The starting design was a 66-residue minibinder that lay against its target, an ArsR family transcriptional regulator, using its opening loop and its first and third helices.

Target sequence: MLETFQKELELYESNAELLKVLAHPVRLCIVKGLIERGPSNVSTMYTGLNMPQSTISQHLAKLKSAKIVSSERKGLEIYYKVENETIIQLVRVLLG

Starting binder: QFPIPDFKKKFTKKQVREAADIFKNWFGGKADDLVDSILNTVFPNDDDKVDIFTVLFILEVLARLS

This is the structural model for those sequences.
Amino acid sequence: MLETFQKELELYESNAELLKVLAHPVRLCIVKGLIERGPSNVSTMYTGLNMPQSTISQHLAKLKSAKIVSSERKGLEIYYKVENETIIQLVRVLLG
Amino acid sequence: QFPIPDFKKKFTKKQVREAADIFKNWFGGKADDLVDSILNTVFPNDDDKVDIFTVLFILEVLARLS
Repeated sequence: MLETFQKELELYESNAELLKVLAHPVRLCIVKGLIERGPSNVSTMYTGLNMPQSTISQHLAKLKSAKIVSSERKGLEIYYKVENETIIQLVRVLLG
Repeated sequence: QFPIPDFKKKFTKKQVREAADIFKNWFGGKADDLVDSILNTVFPNDDDKVDIFTVLFILEVLARLS
């Protein structure tokens, strides 16, 4: 019982999970913007989307946990980017 | 400027099939019969169109069944 639950949690990160996480209007805006503008910090995103910082940060955490975006520290700022080529192609085909 | 996607954009059966082809390697390769079955269910008429969220759901289902 407990081991079966743990195995289900280990299967949490799948290609289907990437698509499920991507299927949200705010997260689509973030991902499309990161692909088109390149790496961006949180301030650029919440200002550009006119949304609260906490809302943008919560969506970024979900995108990062699903490995749709990655982050890198550059000086005093953290920048996010999309590196998954299949996600990039899909966004360009569907949202481009 | 952060562009906002056109969430009212609709997609044809052909466009959804093209999207599924992008992900075919994630679906284990040979999913053509599954793709056709799902698309014929979602698009009972060739003139039907769906929104981006339905497209992403179709792709999610394909990924789970592969």

In the binder's loop, F2, P3, P5 and F7 covered a patch around target C29 and G33. Its first helix reached target N15, T86 and V93, and its third ran from target L94 and L28 toward A16 and K20. All structures and binding effects here were computed, not measured in a laboratory. Each step edited the parent, meaning the best design so far, and residues are the binder's unless marked as the target's.

Step 1 made F11W and V55L, at loop and third-helix positions that both touched target L94. This form was predicted to perform on a par with the parent, which was retained. Both larger side chains still met target L94, suggesting some room for hydrophobic bulk there.

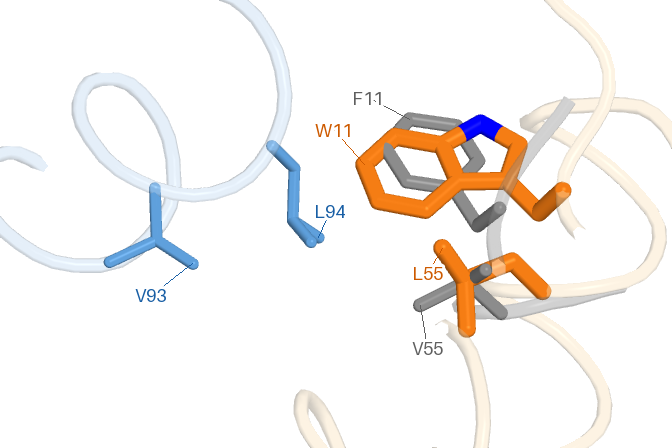
F11W and V55L near target V93 and L94, with old side chains gray, new ones orange and target residues blue. Throughout, dashed lines are the polar contacts of just the one model drawn; the text counts only contacts that most of the models share.

Step 2 made K10R and G29P, at loop positions with no lasting target contact. The edited binder outperformed the parent in predicted binding, and both edits were carried forward. P29 grazed target Y12, and the W26 backbone gained a hydrogen bond to target N15. Proline may have steadied the loop, though its effect was not separated from that of R10.

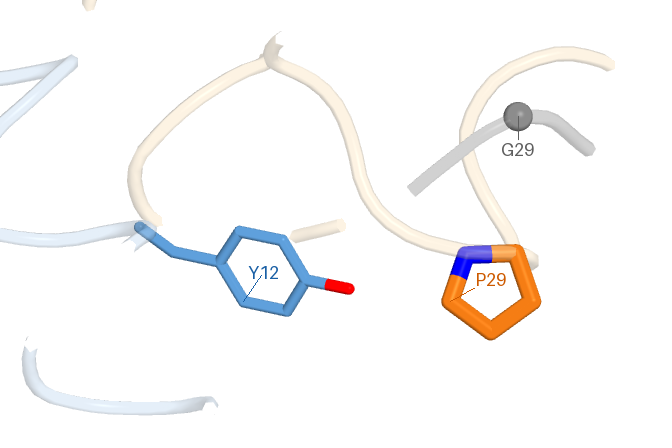
G29P near target Y12, with the old binder laid onto the new pose.

Step 3 combined F11R, beside target L94, with F23Y in the first helix, where phenylalanine rested on target L19, T86 and L90. The pair sharply lowered predicted affinity and was dropped. Both new residues hydrogen-bonded to the target backbone, but Y23 lost target L19. Placing polar groups among leucines may have cost more than those bonds repaid.

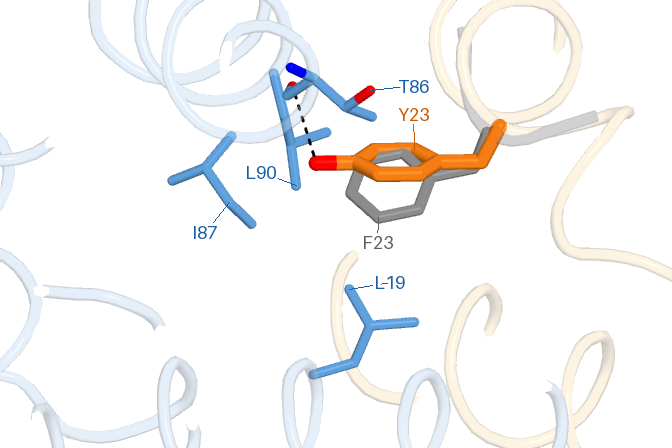
F23Y among target L19, T86, I87 and L90.

Step 4 made E18D, off the interface in the first helix, and I52V, against target L94 and L95 in the third. The complex was predicted to form about as readily, so the parent stayed. Valine, one carbon smaller, still reached both leucines.

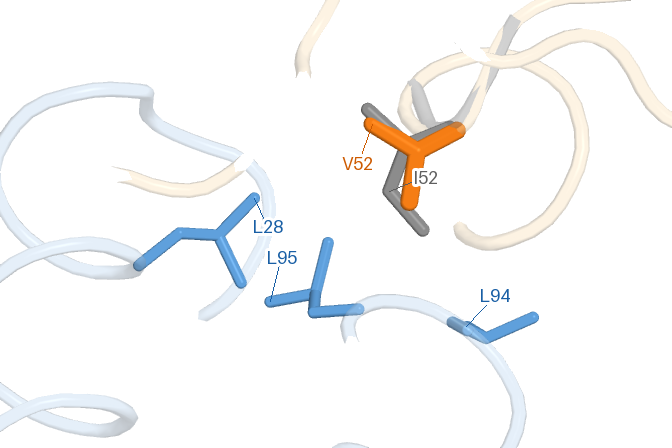
I52V near target L28, L94 and L95.

Step 5 made P3Q and E60M. P3 had touched target G33, E36 and R37, while E60, in the third helix, met target A16 and K20. Binding was expected to be poorer, and neither edit was kept. Q3 made no steady contact, whereas M60 added target L19. Losing the negative charge beside target K20 may have hurt, as may the altered loop.

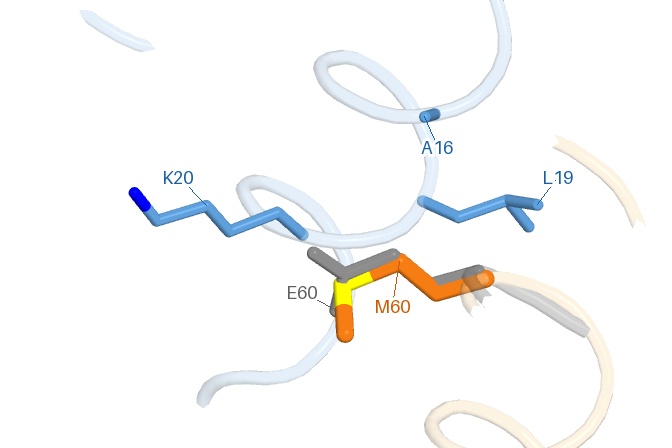
E60M near target A16, L19 and K20.

Step 6 made F7V and R64K. F7 had covered target P25, L28 and C29, and R64, late in the third helix, lay on target A16. This form performed worse in the prediction and was set aside. V7 only brushed target L28, and K64 scarcely reached target A16. Valine was probably too short to replace the ring.

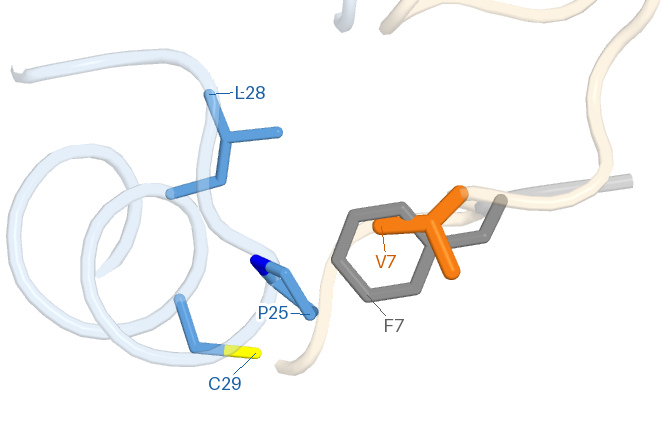
F7V near target P25, L28 and C29.

Step 7 joined F7V to F2L and F53W. F2 had spanned target I30, G33, R37, M45, G48 and L49, while F53, in the third helix, covered target A23, H24, P25 and L28. This binder fell far below the parent in predicted binding and was discarded. W53 kept its partners, but L2 held only target L49 and V7 had none, pointing to lost aromatic packing in the loop.

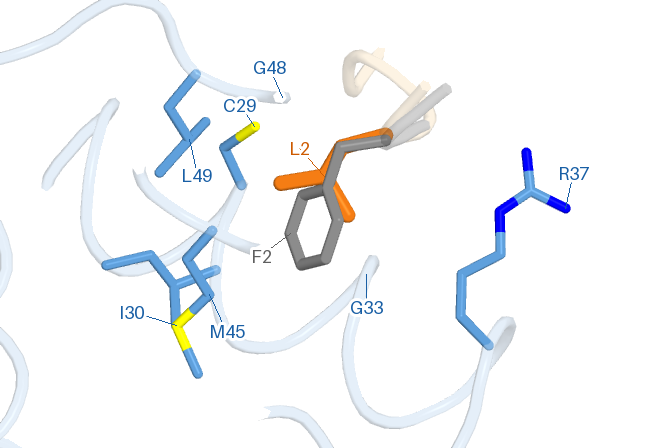
F2L near target I30, G33, R37, M45 and L49.

Step 8 made L56V, E60V and A63W along the third helix. L56 had touched target L22, A23 and L28, E60 target A16 and K20, and A63 target N15 and A16. Together the edits greatly lowered predicted affinity, and the parent stayed. No reliable bound arrangement emerged, so contacts could not explain the loss.

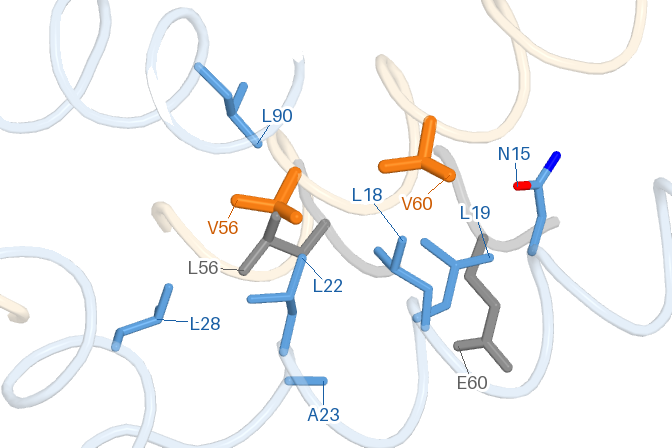
L56V and E60V with target L19, L22, A23 and L28.

Step 9 made W26L and T41K. W26, in the first helix, had lain against target N15, L18, L19, T86 and I87, while T41, in the second, was off the interface. The complex was predicted to form more readily, and this became the parent. L26 kept the backbone hydrogen bond and touched target N15 and T86, and F23 gained target V93. Leucine may have let the helix settle differently, although K41 could have helped indirectly.

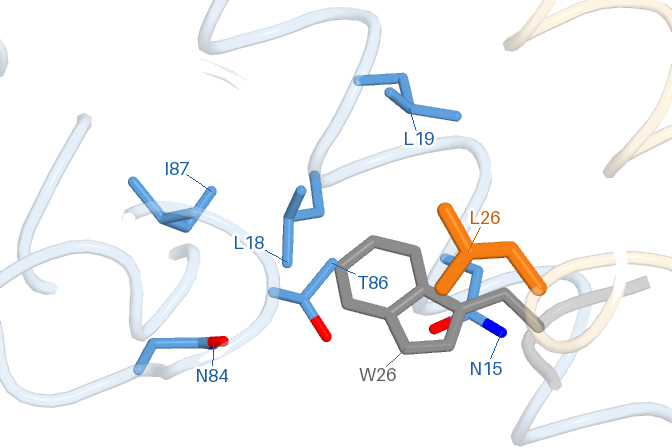
W26L near target N15, L18, L19, T86 and I87.

Step 10 made the loop edits I4V and F27K. I4 had skimmed target C29, K32 and L49, and F27 target Y12. Binding was expected to be comparable, and the parent stood. V4 settled on target C29 while K27 had no steady partner, suggesting that neither original side chain contributed much.

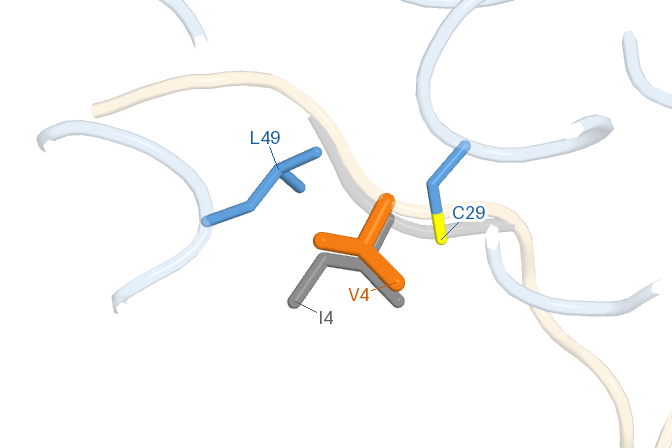
I4V near target C29 and L49.

Step 11 made Q1M and G28N, also in loops. Q1 had lightly touched target R37 and G48, and G28 target Y12. This form was predicted to perform far worse and was dropped. The new residues remained marginal contacts, but F23 lost target Q89 and V93. Glycine may have allowed a backbone shape that positioned the first helix.

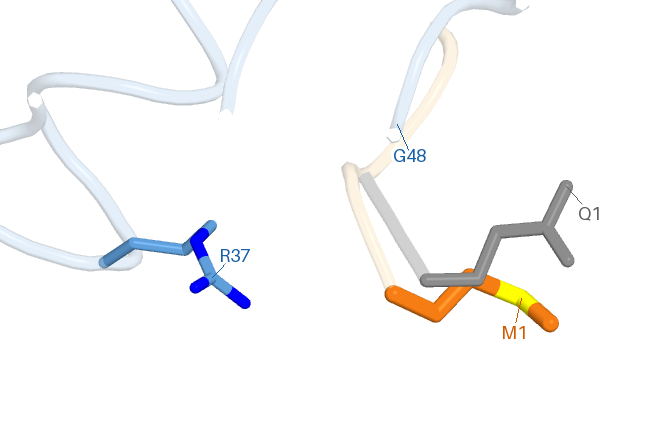
Q1M near target R37 and G48.

Step 12 paired K30N, at a loop position off the interface, with I52V, beside target L94 and L95. This binder underperformed the parent in predicted binding and was not kept. V52 lost target L95, and L26 lost its hydrogen bond. Since I52V had been tolerated in step 4, K30N or the combination seemed the likelier cause.

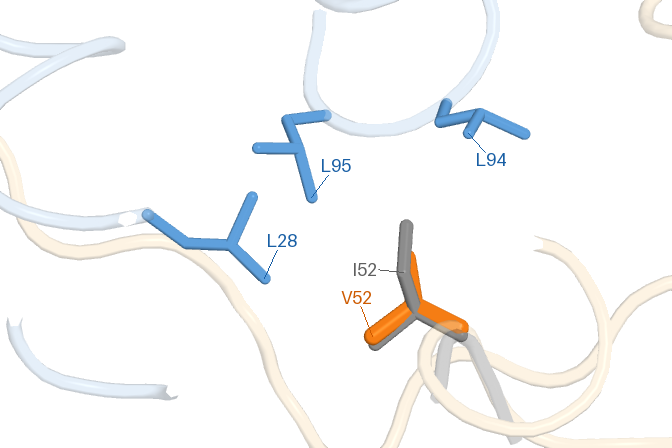
I52V beside target L28, L94 and L95.

Step 13 made I22T and A63W. I22, in the first helix, had rested on target V93, and A63 on target N15 and A16. Predicted affinity fell steeply, so the parent stayed. T22 hardly reached target V93. W63 hydrogen-bonded to the backbone of target Y12, but L26 and E60 lost packing, as though the large ring had displaced its neighbours.

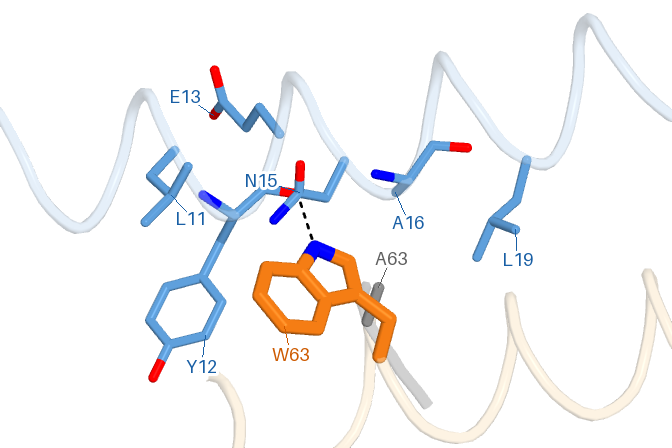
A63W near target Y12, N15, A16 and L19.

Step 14 made P3H, K8R and I52V. P3 had lain on target G33, E36 and R37, and I52 on target L94 and L95, while K8 in the loop had no steady partner. The complex was predicted to form more readily, and all three edits entered the parent. H3 only grazed target K32 and E36, and V52 kept both leucines, while I4 gained target C29 and L56 target L94. That neighbouring packing may have helped, but no single edit could be credited.

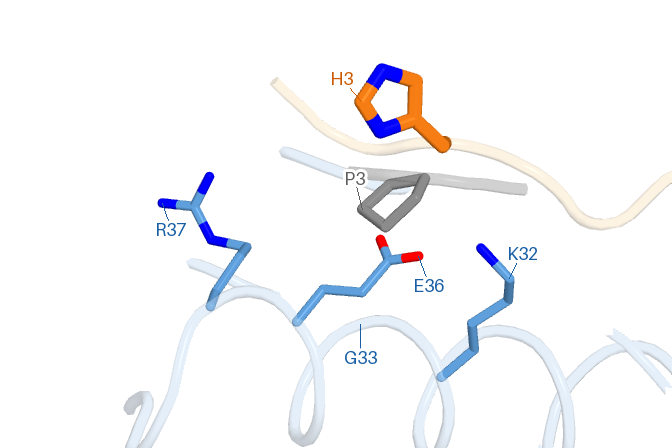
P3H near target K32, G33, E36 and R37.

Step 15 made S37L and I38E in the second helix, away from the target. Binding was expected to be poorer, and the pair was dropped. Neither new residue engaged the target, yet F23 changed partners and L26 lost its hydrogen bond. A charge replacing isoleucine may have disturbed the binder's own fold.

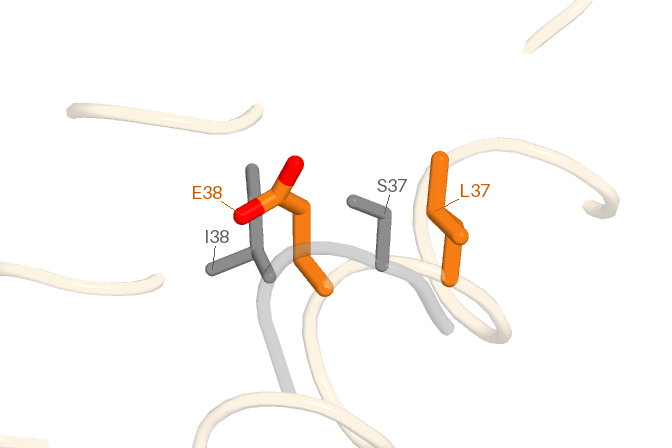
S37L and I38E, with no target residue close enough to be drawn.

Step 16 made F11Y, beside target L94, and N25P, where the first helix brushed target N15. This form was predicted to perform about as well as the parent, which stayed. P25 remained a light contact, and Y11 kept its packing on target L94 while hydrogen-bonding to that residue's backbone. The added bond brought no evident gain in this pair.

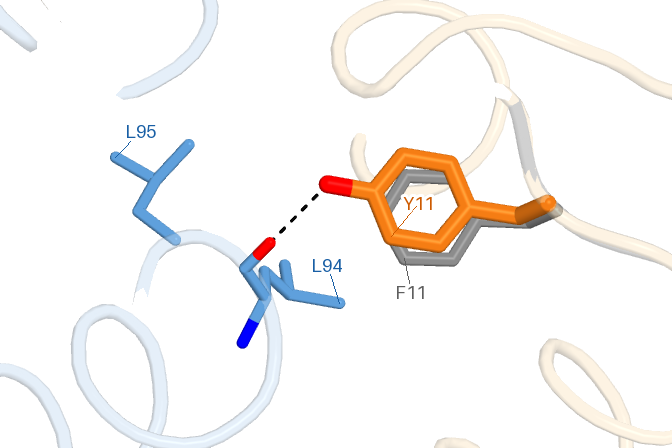
F11Y near target L94 and L95.

Step 17 made F53G and E60Y. F53 had covered target A23, H24, P25 and L28, and E60 target A16 and K20. This binder trailed the parent by a wide margin in predicted binding and was discarded. Y60 kept its neighbours, but G53 made no lasting contact. Removing the ring probably left a hydrophobic patch uncovered, and losing the glutamate's charge may have added to the cost.

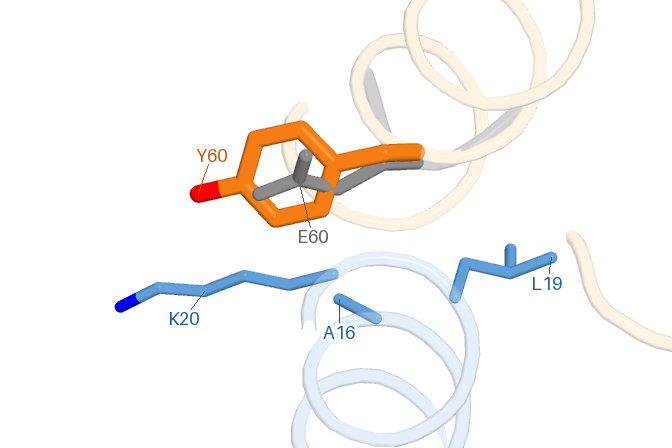
E60Y near target A16, L19 and K20.

Step 18 made V55L and R64M, at positions touching target L94 and A16 respectively. The pair greatly lowered predicted affinity and was dropped. L55 held its contact, while M64 scarcely met target A16. V55L had been tolerated in step 1, albeit in another parent, so the loss of arginine was the likelier cause.

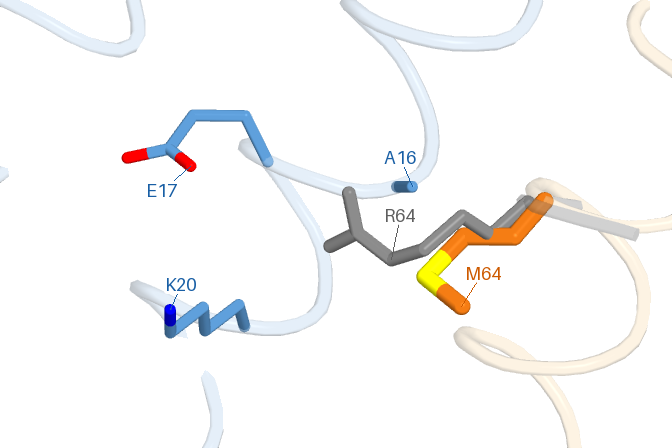
R64M near target A16, E17 and K20.

Step 19 made G28V and A63Q. G28 had skimmed target Y12, and A63 sat against target N15 and A16. The complex was predicted to form far less readily, and the parent stood. Q63 kept those neighbours, V28 had none, and L26 lost its hydrogen bond. Either position, or both, may have needed a small residue.

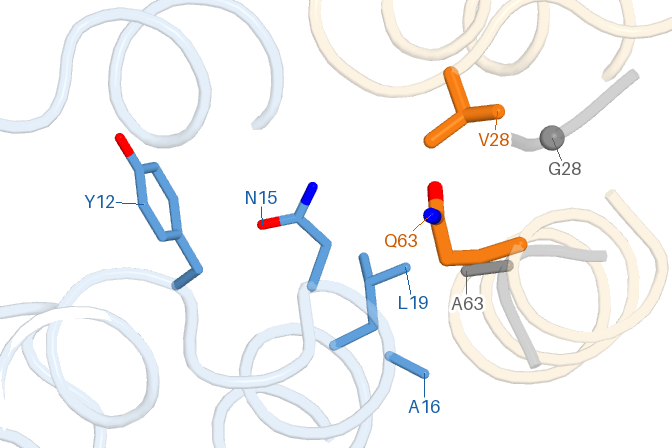
A63Q and G28V near target Y12, N15, A16 and L19.

The best design overall came from step 14. It carried P3H, K8R, K10R, W26L, G29P, T41K and I52V, and was predicted to bind far better than the start, with a confidently modelled interface.

Final binder: QFHIPDFRKRFTKKQVREAADIFKNLFGPKADDLVDSILNKVFPNDDDKVDVFTVLFILEVLARLS

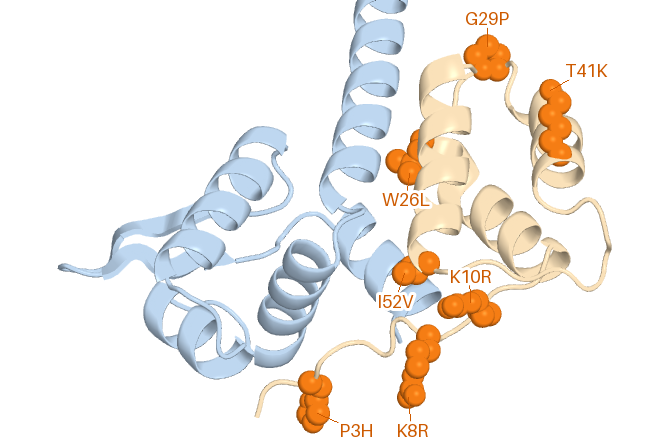
The whole final complex, with the target pale blue, the binder pale orange and side chains that differ from the start as orange spheres.

Against this target, the predictions favored a broad, mostly hydrophobic interface. Aromatic rings carried much of it: F2 near target G33 and L49, F7 and F53 around target P25 and L28, and F23 on target L90 and V93. Aliphatic I22, V52, V55, L56 and L59 covered the surface around target L19, L28 and V93 to L95, while position 11 accepted different aromatic rings against target L94. The favored design also had leucine at 26, with a backbone hydrogen bond to target N15, glycine and proline at 28 and 29, and E60, a small A63 and R64 facing target A16.

The predictions disfavored designs that shrank the rings at 2, 7 or 53, added polarity at 22 or 23, enlarged G28 or A63, or replaced E60 or R64, although all these edits came in combinations, so each preference is an inference. Preserving close packing and the binder's shape appeared to matter more than adding side-chain hydrogen bonds.